Client: Which surface does the nanobody cover? The target is a ribosome-associated heat shock protein from Sphingomonadales, implicated in recycling the 50S subunit.

Target sequence: MRLDRLLVYLRLARTRSRACAFIEEGHIRLNGRHVRRAKEEIGIGDILVLPWGDGVRIIEILSLPDRRGPPGMARSHYRELDRSAQSAIAPNQTDD

Starting nanobody: QVQLQESGGGLVQAGGSLRLSCATSTHSSGIAVMAWFRQAPGKEREFVAVLLLRSGSTDYANSVKNRFTISRDNAKNTVYLQMNSLKPEDTAVYYCAASDLDLLLTVEKLYVNWGQGTQVTVSS

Computed backbone of the complex, before any changes:
């Protein structure tokens, strides 16, 4: 599934145009690697690191959405990695 | 571009100790975090220990806590895993890994640079 569409369907970007701009900044990581292409292919089990506020969010894709659903449905497609799977996700982690 | 080389593996009796080394082939200007993972036969690769190079902060898997210590030699860009009180269940191939993301990364998919591994065998 394209990364730009995925971000919109997961409610991590409001529009396809904003998703593309976000990706092209080059601050998103896919499985540890920086990505810049909006058409980047994302699959189940892939891990995204997203700039978010003053820090980052680290999410694992559990399933691929077929539409931009309600917020609860959008969150069902991924899990946030916590302290047991990685370091803390506090907003100030990027300041370390 | 970064290349990692593990060494120090071998055969040891239960209760014994080994020290693993992970050397980089270049200066670590892009590396922020280094970790050890291990893979026992027929099992998935699992997290062992992690070190943030700037802060010196560490974390450990519960199964090795208080027995294993991750550390570094700043002059040589070498990270060590001191393994004490070894048990047969510690038998595995040990891998070092590196990332430029300055976080205590315990998930293997977040690491882009890996060594080839070194075998540790603990006999009863």
């Amino acid at each position: 599934m394209r990364l730009d569409r995925l971000l919109v369907y997961l409610r991590l970007a409001r529009t396809r145009s904003r998703a593309c701009a976000f990706i092209e900044e080059g601050h998103i990581r896919l499985n540890g690697r920086h990505v810049r292409r909006a058409k980047e292919e994302i699959g189940i089990g892939d891990i995204l690191v997203l700039p978010w506020g003053d820090g980052v969010r680290i999410i694992e894709i559990l399933s691929l959405p077929d539409r931009r659903g309600p917020p609860g449905m959008a969150r069902s497609h991924y899990r946030e990695l916590d302290r047991s799977a990685q370091s803390a996700i506090a907003p100030n982690q990027t300041d370390d | 571009q970064v290349q990692l080389q593990e060494s120090g593996g071998g055969l040891v009796q239960a209760g014994g100790s080994l020290r693993l080394s992970c050397a980089t082939s270049t200066h670590s200007s892009g590396i922020a975090v280094m970790a050890w993972f291990r893979q026992a036969p027929g099992k998935e690769r699992e997290f062992v220990a992690v070190l943030l190079l700037r802060s010196g902060s560490t974390d450990y898997a519960n199964s090795v806590k208080n027995r294993f210590t991750i550390s570094r030699d700043n002059a040589k860009n070498t990270v060590y895993l001191q393994m004490n009180s070894l048990k047969p269940e510690d038998t595995a191939v040990y891998y070092c890994a590196a990332s430029d993301l300055d976080l205590l990364l315990t998930v293997e998919k977040l690491y882009v640079n890996w060594g080839q591994g070194t075998q540790v065998t603990v006999s009863s």

Consultant: It covers a hydrophobic strand surface formed by Ile47, Val49 and Ile58, along with neighboring loops, using CDR3. Binder Asp100 forms a salt bridge with target Arg29, while binder Leu101, Lys109 and Leu110 lie against the strands. Numbering is sequential along each chain, without an antibody scheme. All structures and binding outcomes here are computed predictions, not measurements.

Client: All mutations are in the binder. What happens with Leu103→Met and Leu110→Tyr?

Consultant: Predicted affinity decreases sharply. Leu103 originally touches target Gln93, and Leu110 rests on Ile47 and Ile58, but the variant has no reliable pose. A bulky, polar-tipped tyrosine may suit that patch badly, though either mutation could be responsible.

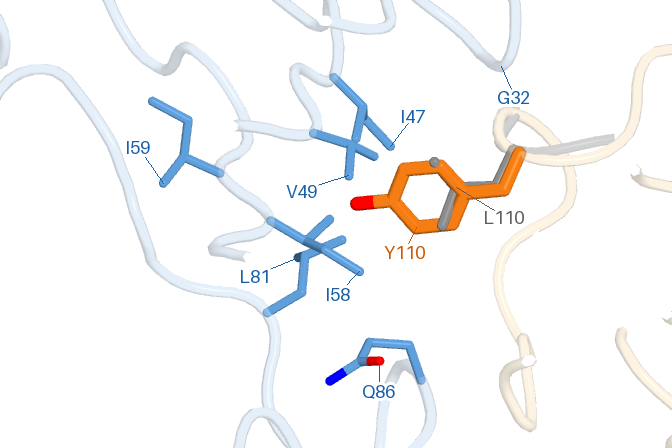
Leu110→Tyr is overlaid on the parent pose near target Ile47, Val49 and Ile58, with the old side chain gray, the new one orange and target residues blue. Here and below, any dashes link polar atoms that lie close in one sampled model; the description keeps to bonds found in a majority of the models.

Client: And Asp100→Tyr with Leu110→Ala?

Consultant: This is a far poorer predicted binder, with no dependable placement. Tyrosine lacks the charge that pairs with target Arg29, and alanine offers Ile47 and Ile58 little surface. Both losses could contribute.

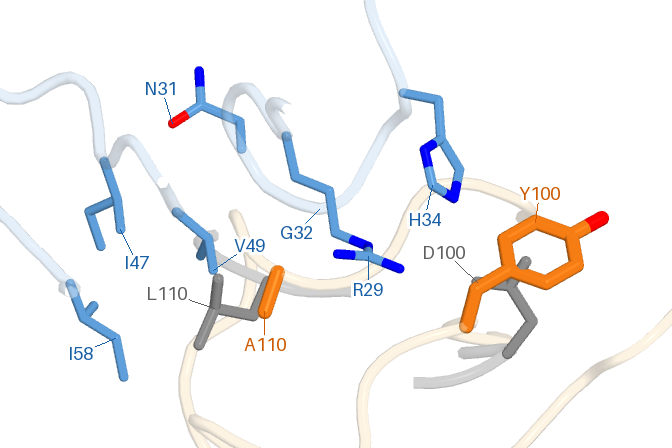
Asp100→Tyr and Leu110→Ala are shown with target Arg29, Ile47 and Ile58.

Client: What about Glu108→Ala with Leu110→Asn?

Consultant: It is predicted to bind much more weakly, and its position is uncertain. Glu108 has no persistent target contact to lose, so I suspect the polar asparagine, which replaces a leucine lying between hydrophobic side chains.

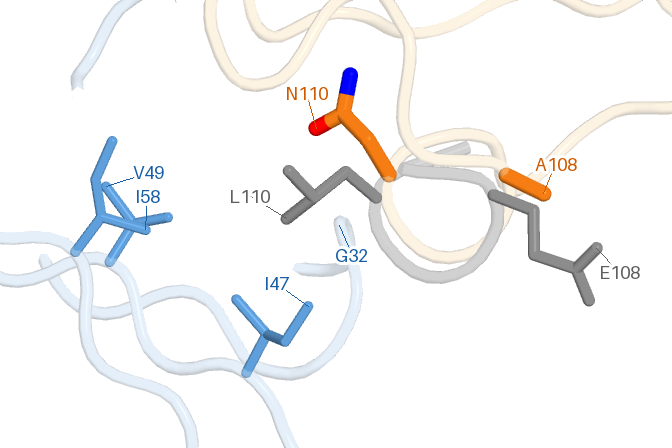
Glu108→Ala and Leu110→Asn appear with target Ile47, Val49 and Ile58.

Client: How does Leu101→Phe fare?

Consultant: Predicted affinity is about the same. The ring keeps leucine's contacts with target Arg29 and Val49 and also reaches Val56, without evident benefit. The starting design remains the parent sequence.

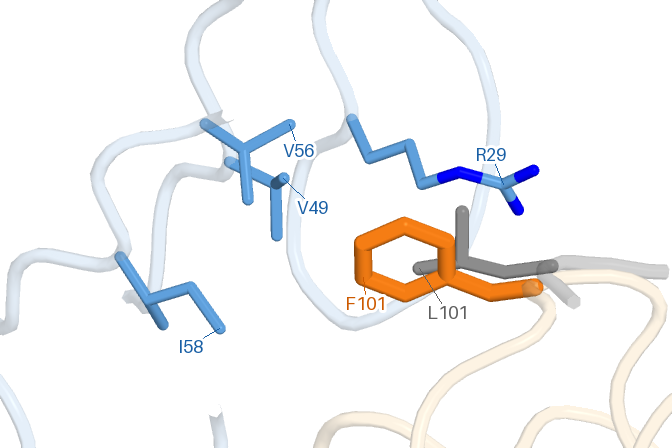
Leu101→Phe is shown beside target Arg29, Val49 and Val56.

Client: What does Leu105→Ser do?

Consultant: Predicted affinity decreases. Leu105 has no stable target contact, and serine only grazes Arg83. Binder Leu110 also loses its contact with Ile47, suggesting an indirect effect on how this version of the loop sits.

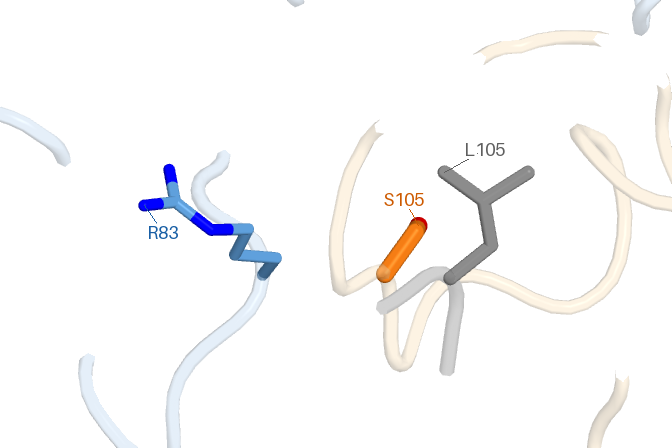
Leu105→Ser is drawn near target Arg83.

Client: And Glu108→Ala alone?

Consultant: Predicted binding is essentially unchanged. Neither residue engages the target consistently, and the mutation is not kept. This points to Asn110 as the cause of the earlier pair's decline.

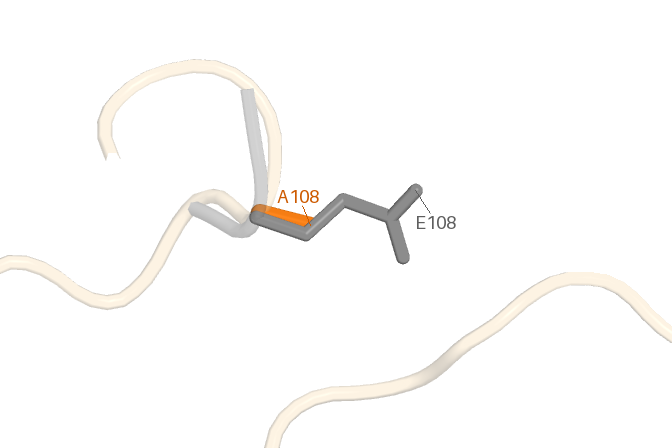
Glu108→Ala is shown with no target residue close enough to draw.

Client: What comes of Asp100→Tyr with Leu110→Met?

Consultant: The variant is predicted to bind far more weakly. No trustworthy pose emerges. Methionine preserves hydrophobic character for target Ile47 and Ile58, but its shape differs and the Arg29 salt bridge is no longer possible. The two effects cannot be separated.

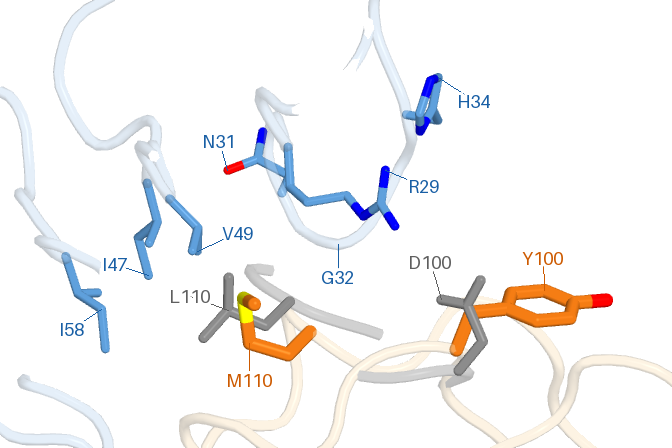
Asp100→Tyr and Leu110→Met appear with target Arg29, Ile47 and Ile58.

Client: How about Asp102→Arg with Leu103→Pro?

Consultant: Predicted affinity falls steeply, leaving no clear binding arrangement. Asp102 has no regular target partner, while Leu103 touches Gln93. Proline may distort the loop, or the reversed charge may be unfavorable.

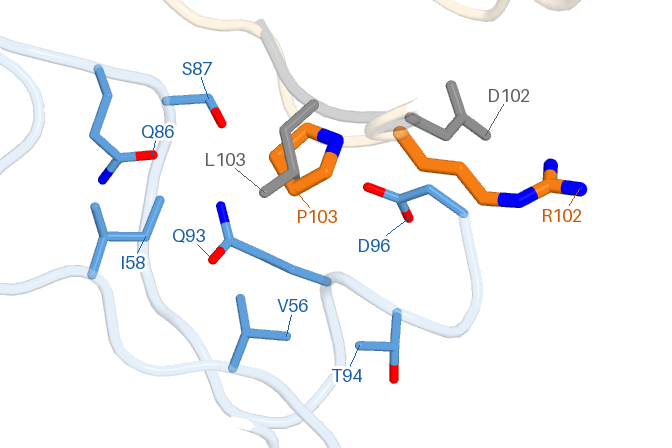
Asp102→Arg and Leu103→Pro are overlaid on the parent pose near target Val56, Ile58 and Gln93.

Client: What does Leu110→Phe do by itself?

Consultant: It makes a much poorer predicted binder, without a credible pose. Phenylalanine is hydrophobic too, so the space against target Ile47 and Ile58 probably suits leucine's compact, branched shape more than a ring.

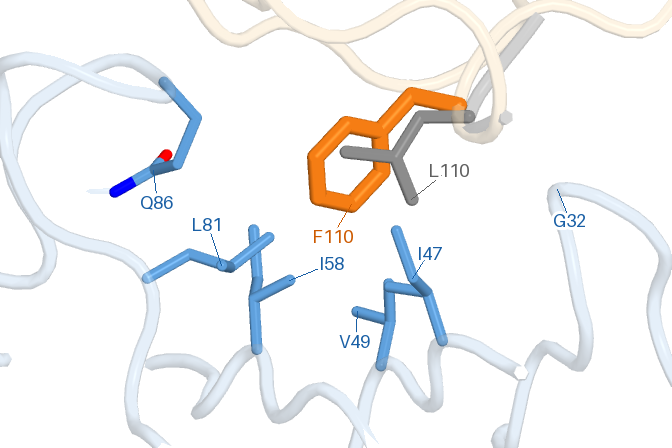
Leu110→Phe is overlaid on the parent pose beside target Ile47, Val49 and Ile58.

Client: And Asp59→Leu with Leu103→Phe?

Consultant: Predicted affinity increases, and this becomes the parent sequence. Position 103 trades target Gln93 for Ile58 and Gln86, bringing an aromatic ring onto the hydrophobic surface. Binder Leu110 gains Asn31 and Val49, while Leu101 lets go of Val49. In CDR2, Asp59 has no lasting contact and its replacement just brushes Ser84. Phe103 seems the likelier contributor, but this round cannot establish that.

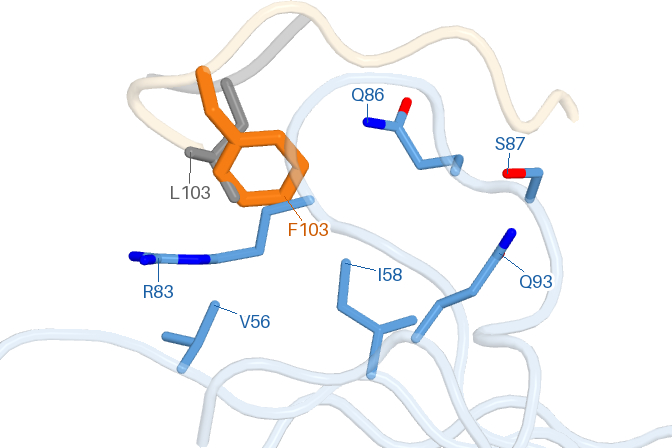
Leu103→Phe is shown with target Ile58, Gln86 and Gln93.

Client: From that parent, what about Asp100→Asn with Val107→Gln?

Consultant: It is predicted to bind much more weakly and cannot be placed reliably. Asparagine resembles aspartate but cannot form the salt bridge with target Arg29. Glutamine replaces a small hydrophobic residue touching Gln86 with a longer polar one. Either could matter.

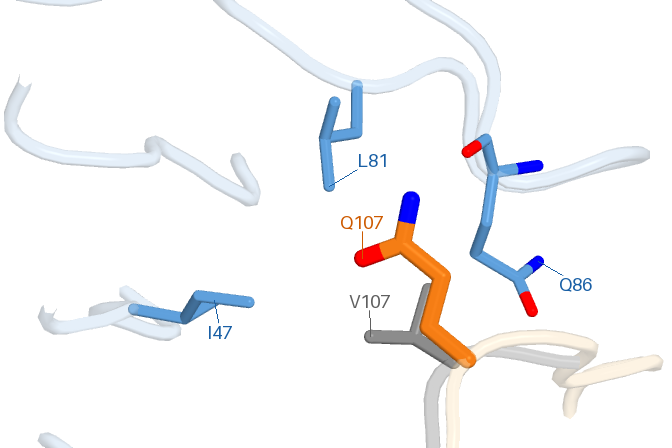
Val107→Gln is overlaid on the parent pose near target Ile47, Leu81 and Gln86.

Client: What happens with Leu101→Phe and Leu105→Ser together?

Consultant: The pair is predicted to bind more tightly, and both mutations enter the parent sequence. Position 101 stays against target Arg29, while position 105 exchanges contact with Gln86 for a hydrogen bond to Asp82. The pose shifts: binder Thr106 bonds to Asp82 through its backbone, Phe103 gains Val49 and Val56, and Leu110 loses Asn31. Neither mutation helps the starting design alone, so the gain presumably depends on their combination or on the new parent.

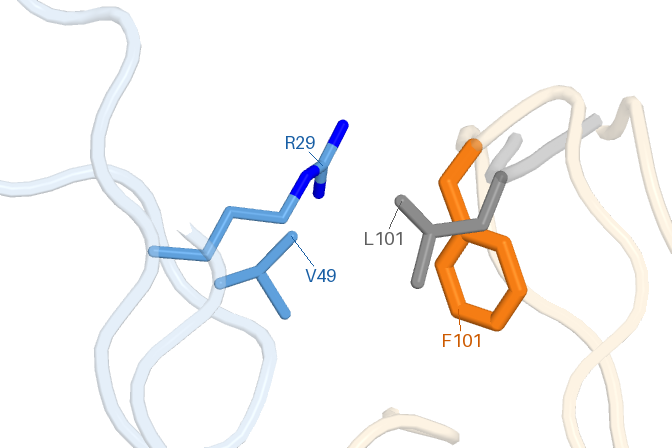
Leu101→Phe is drawn with target Arg29 and Val49.

Client: And Phe103→Leu?

Consultant: Predicted affinity decreases greatly. Phenylalanine spans target Val49, Val56 and Ile58, whereas leucine misses Val49. Binder Phe101 picks up Val49 as the pose moves, but apparently cannot compensate. This isolates the value of the ring at 103.

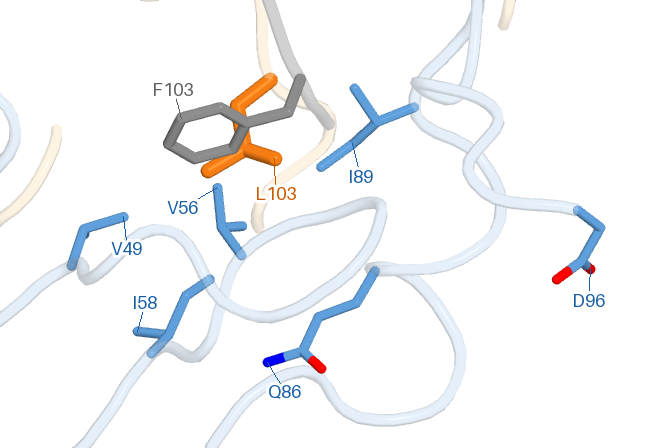
Phe103→Leu appears beside target Val49, Val56 and Ile58.

Client: How does Leu110→Gln turn out?

Consultant: It is a far poorer predicted binder. Leucine sits firmly against target Ile47, Val49 and Ile58, while glutamine only skims them and Gly32 in an altered pose. Its amide is probably ill suited to this nonpolar patch.

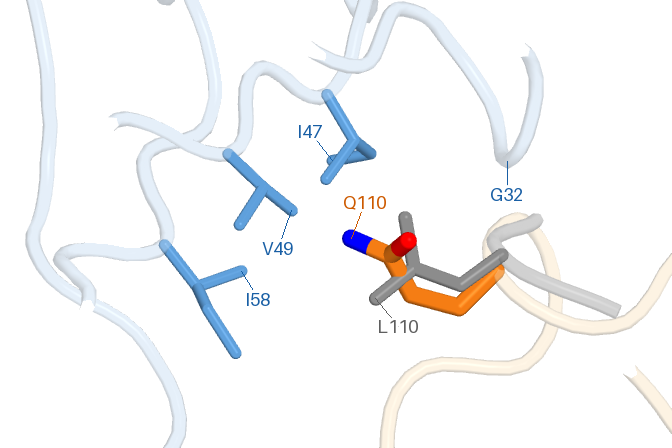
Leu110→Gln is shown with target Gly32, Ile47, Val49 and Ile58.

Client: What about Lys109→His?

Consultant: Predicted affinity drops sharply, and the pose becomes uncertain. Lysine lies along target Ile47 and hydrogen-bonds to the backbone of Gly45. A shorter, stiffer histidine probably cannot do both.

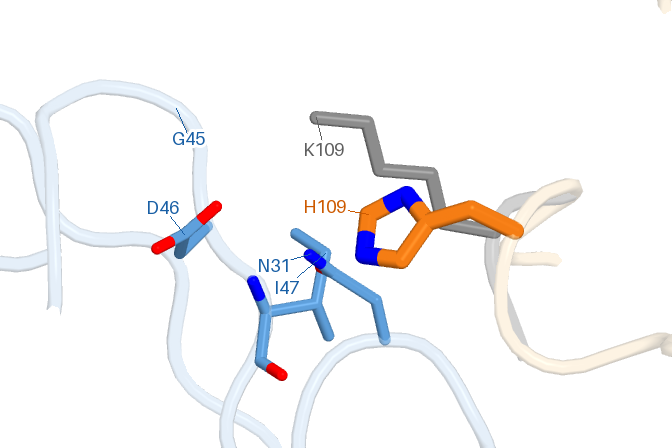
Lys109→His is overlaid on the parent pose near target Gly45, Asp46 and Ile47.

Client: And Phe101→Ile with Asp102→Leu?

Consultant: That variant is predicted to bind more weakly. Position 101 still touches target Arg29, and neither residue at 102 holds a target contact. The pose shifts, but the contacts do not explain the decline.

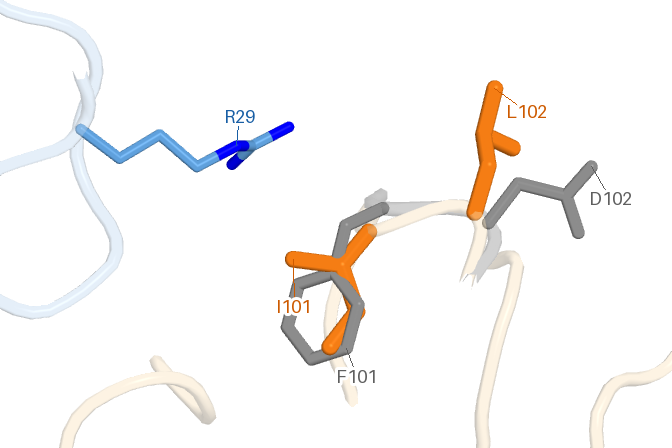
Phe101→Ile and Asp102→Leu are drawn with target Arg29.

Client: What comes of Phe101→Pro with Phe103→Tyr?

Consultant: Predicted affinity decreases markedly. Proline still meets target Arg29, tyrosine keeps Val49, Val56 and Ile58 while adding Ile89, and binder Leu110 regains Asn31. These contacts do not account for the loss. Proline may strain the loop, or the hydroxyl may be costly in hydrophobic surroundings.

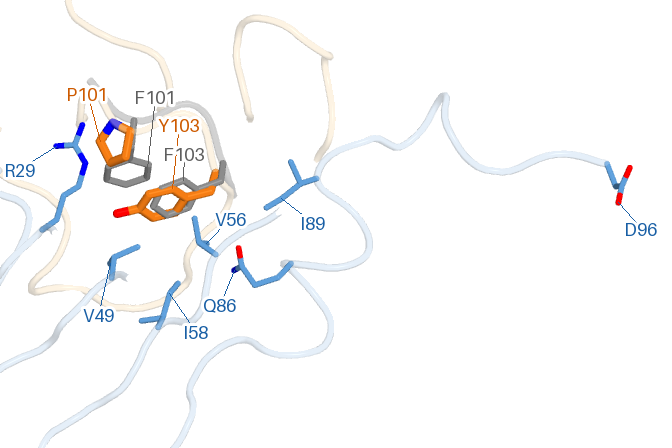
Phe101→Pro and Phe103→Tyr appear with target Arg29, Val49, Val56, Ile58 and Ile89.

Client: How does Val112→Ser fare?

Consultant: It is a better predicted binder and becomes the parent sequence. Valine touches target Gly32, while serine has no consistent contact. The pose adjusts and binder Leu110 reaches Asn31 again, so a smaller, polar residue may let the loop settle more favorably.

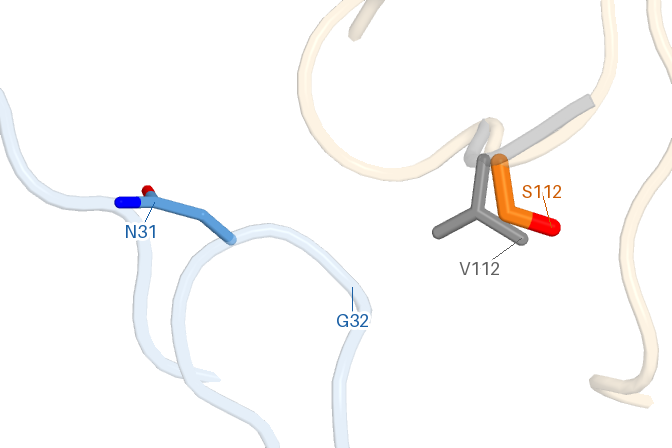
Val112→Ser is shown near target Asn31 and Gly32.

Client: And Phe103→Leu in this parent?

Consultant: It is again predicted to bind far more weakly. Leucine retains target Val56 and Ile58 but loses Val49. With the pose displaced, binder Phe101 gains Arg29 and Val49, and Leu110 loses Asn31. The ring's broader coverage appears to matter in both backgrounds.

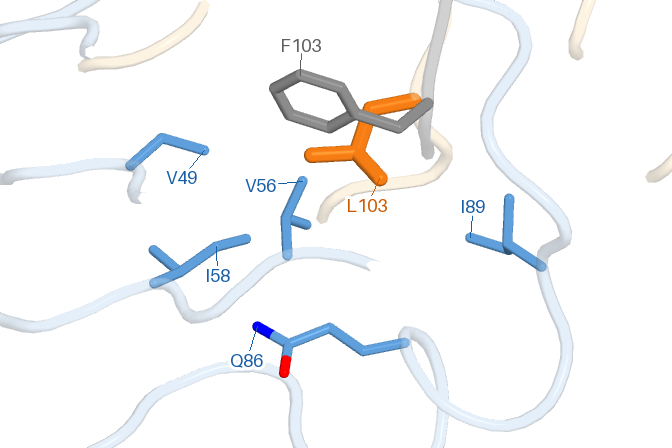
Phe103→Leu is drawn with target Val49, Val56 and Ile58.

Client: Which design is best overall?

Consultant: The one carrying Asp59→Leu, Leu101→Phe, Leu103→Phe, Leu105→Ser and Val112→Ser. It is predicted to bind far more tightly than the starting nanobody, with a confidently modeled interface.

Final sequence: QVQLQESGGGLVQAGGSLRLSCATSTHSSGIAVMAWFRQAPGKEREFVAVLLLRSGSTLYANSVKNRFTISRDNAKNTVYLQMNSLKPEDTAVYYCAASDFDFLSTVEKLYSNWGQGTQVTVSS

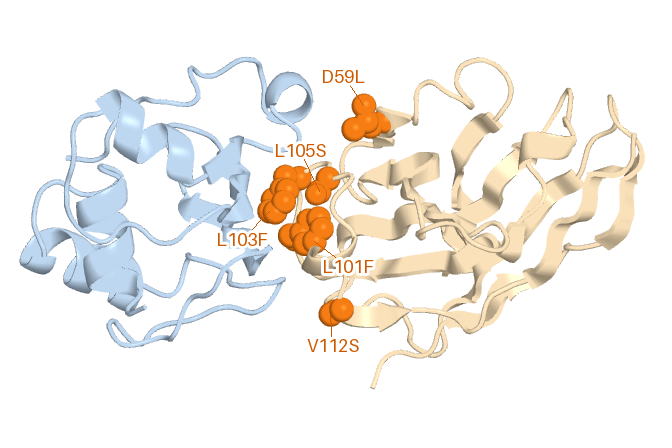
The whole final complex shows the target in pale blue, the binder in pale orange and the side chains that differ from the start as orange spheres.

Client: So what does this target want from a binder?

Consultant: The predictions favor a closely fitted hydrophobic center in CDR3: Phe103 across target Val49, Val56 and Ile58, and Leu110 against Asn31, Ile47, Val49 and Ile58. Binder Val107 adds contact with Ile47 and Leu81.

Around that center, they favor a long, flexible Lys109 reaching the target's Gly45 backbone, and small hydroxyl residues, Ser105 and Thr106, bonding to Asp82. The backbone of binder Leu104 also bonds to Gln86. An acidic Asp100 facing Arg29 looks worth keeping, although it is only ever changed alongside another residue. Serine is preferred over valine at 112, while the separate contributions of Leu59, Phe101 and Ser105 remain unresolved.

The predictions argue against aromatic or polar replacements at 110, shrinking 103 to leucine, and histidine at 109. Proline at 101 or 103 also looks risky, though that evidence comes only from paired mutations.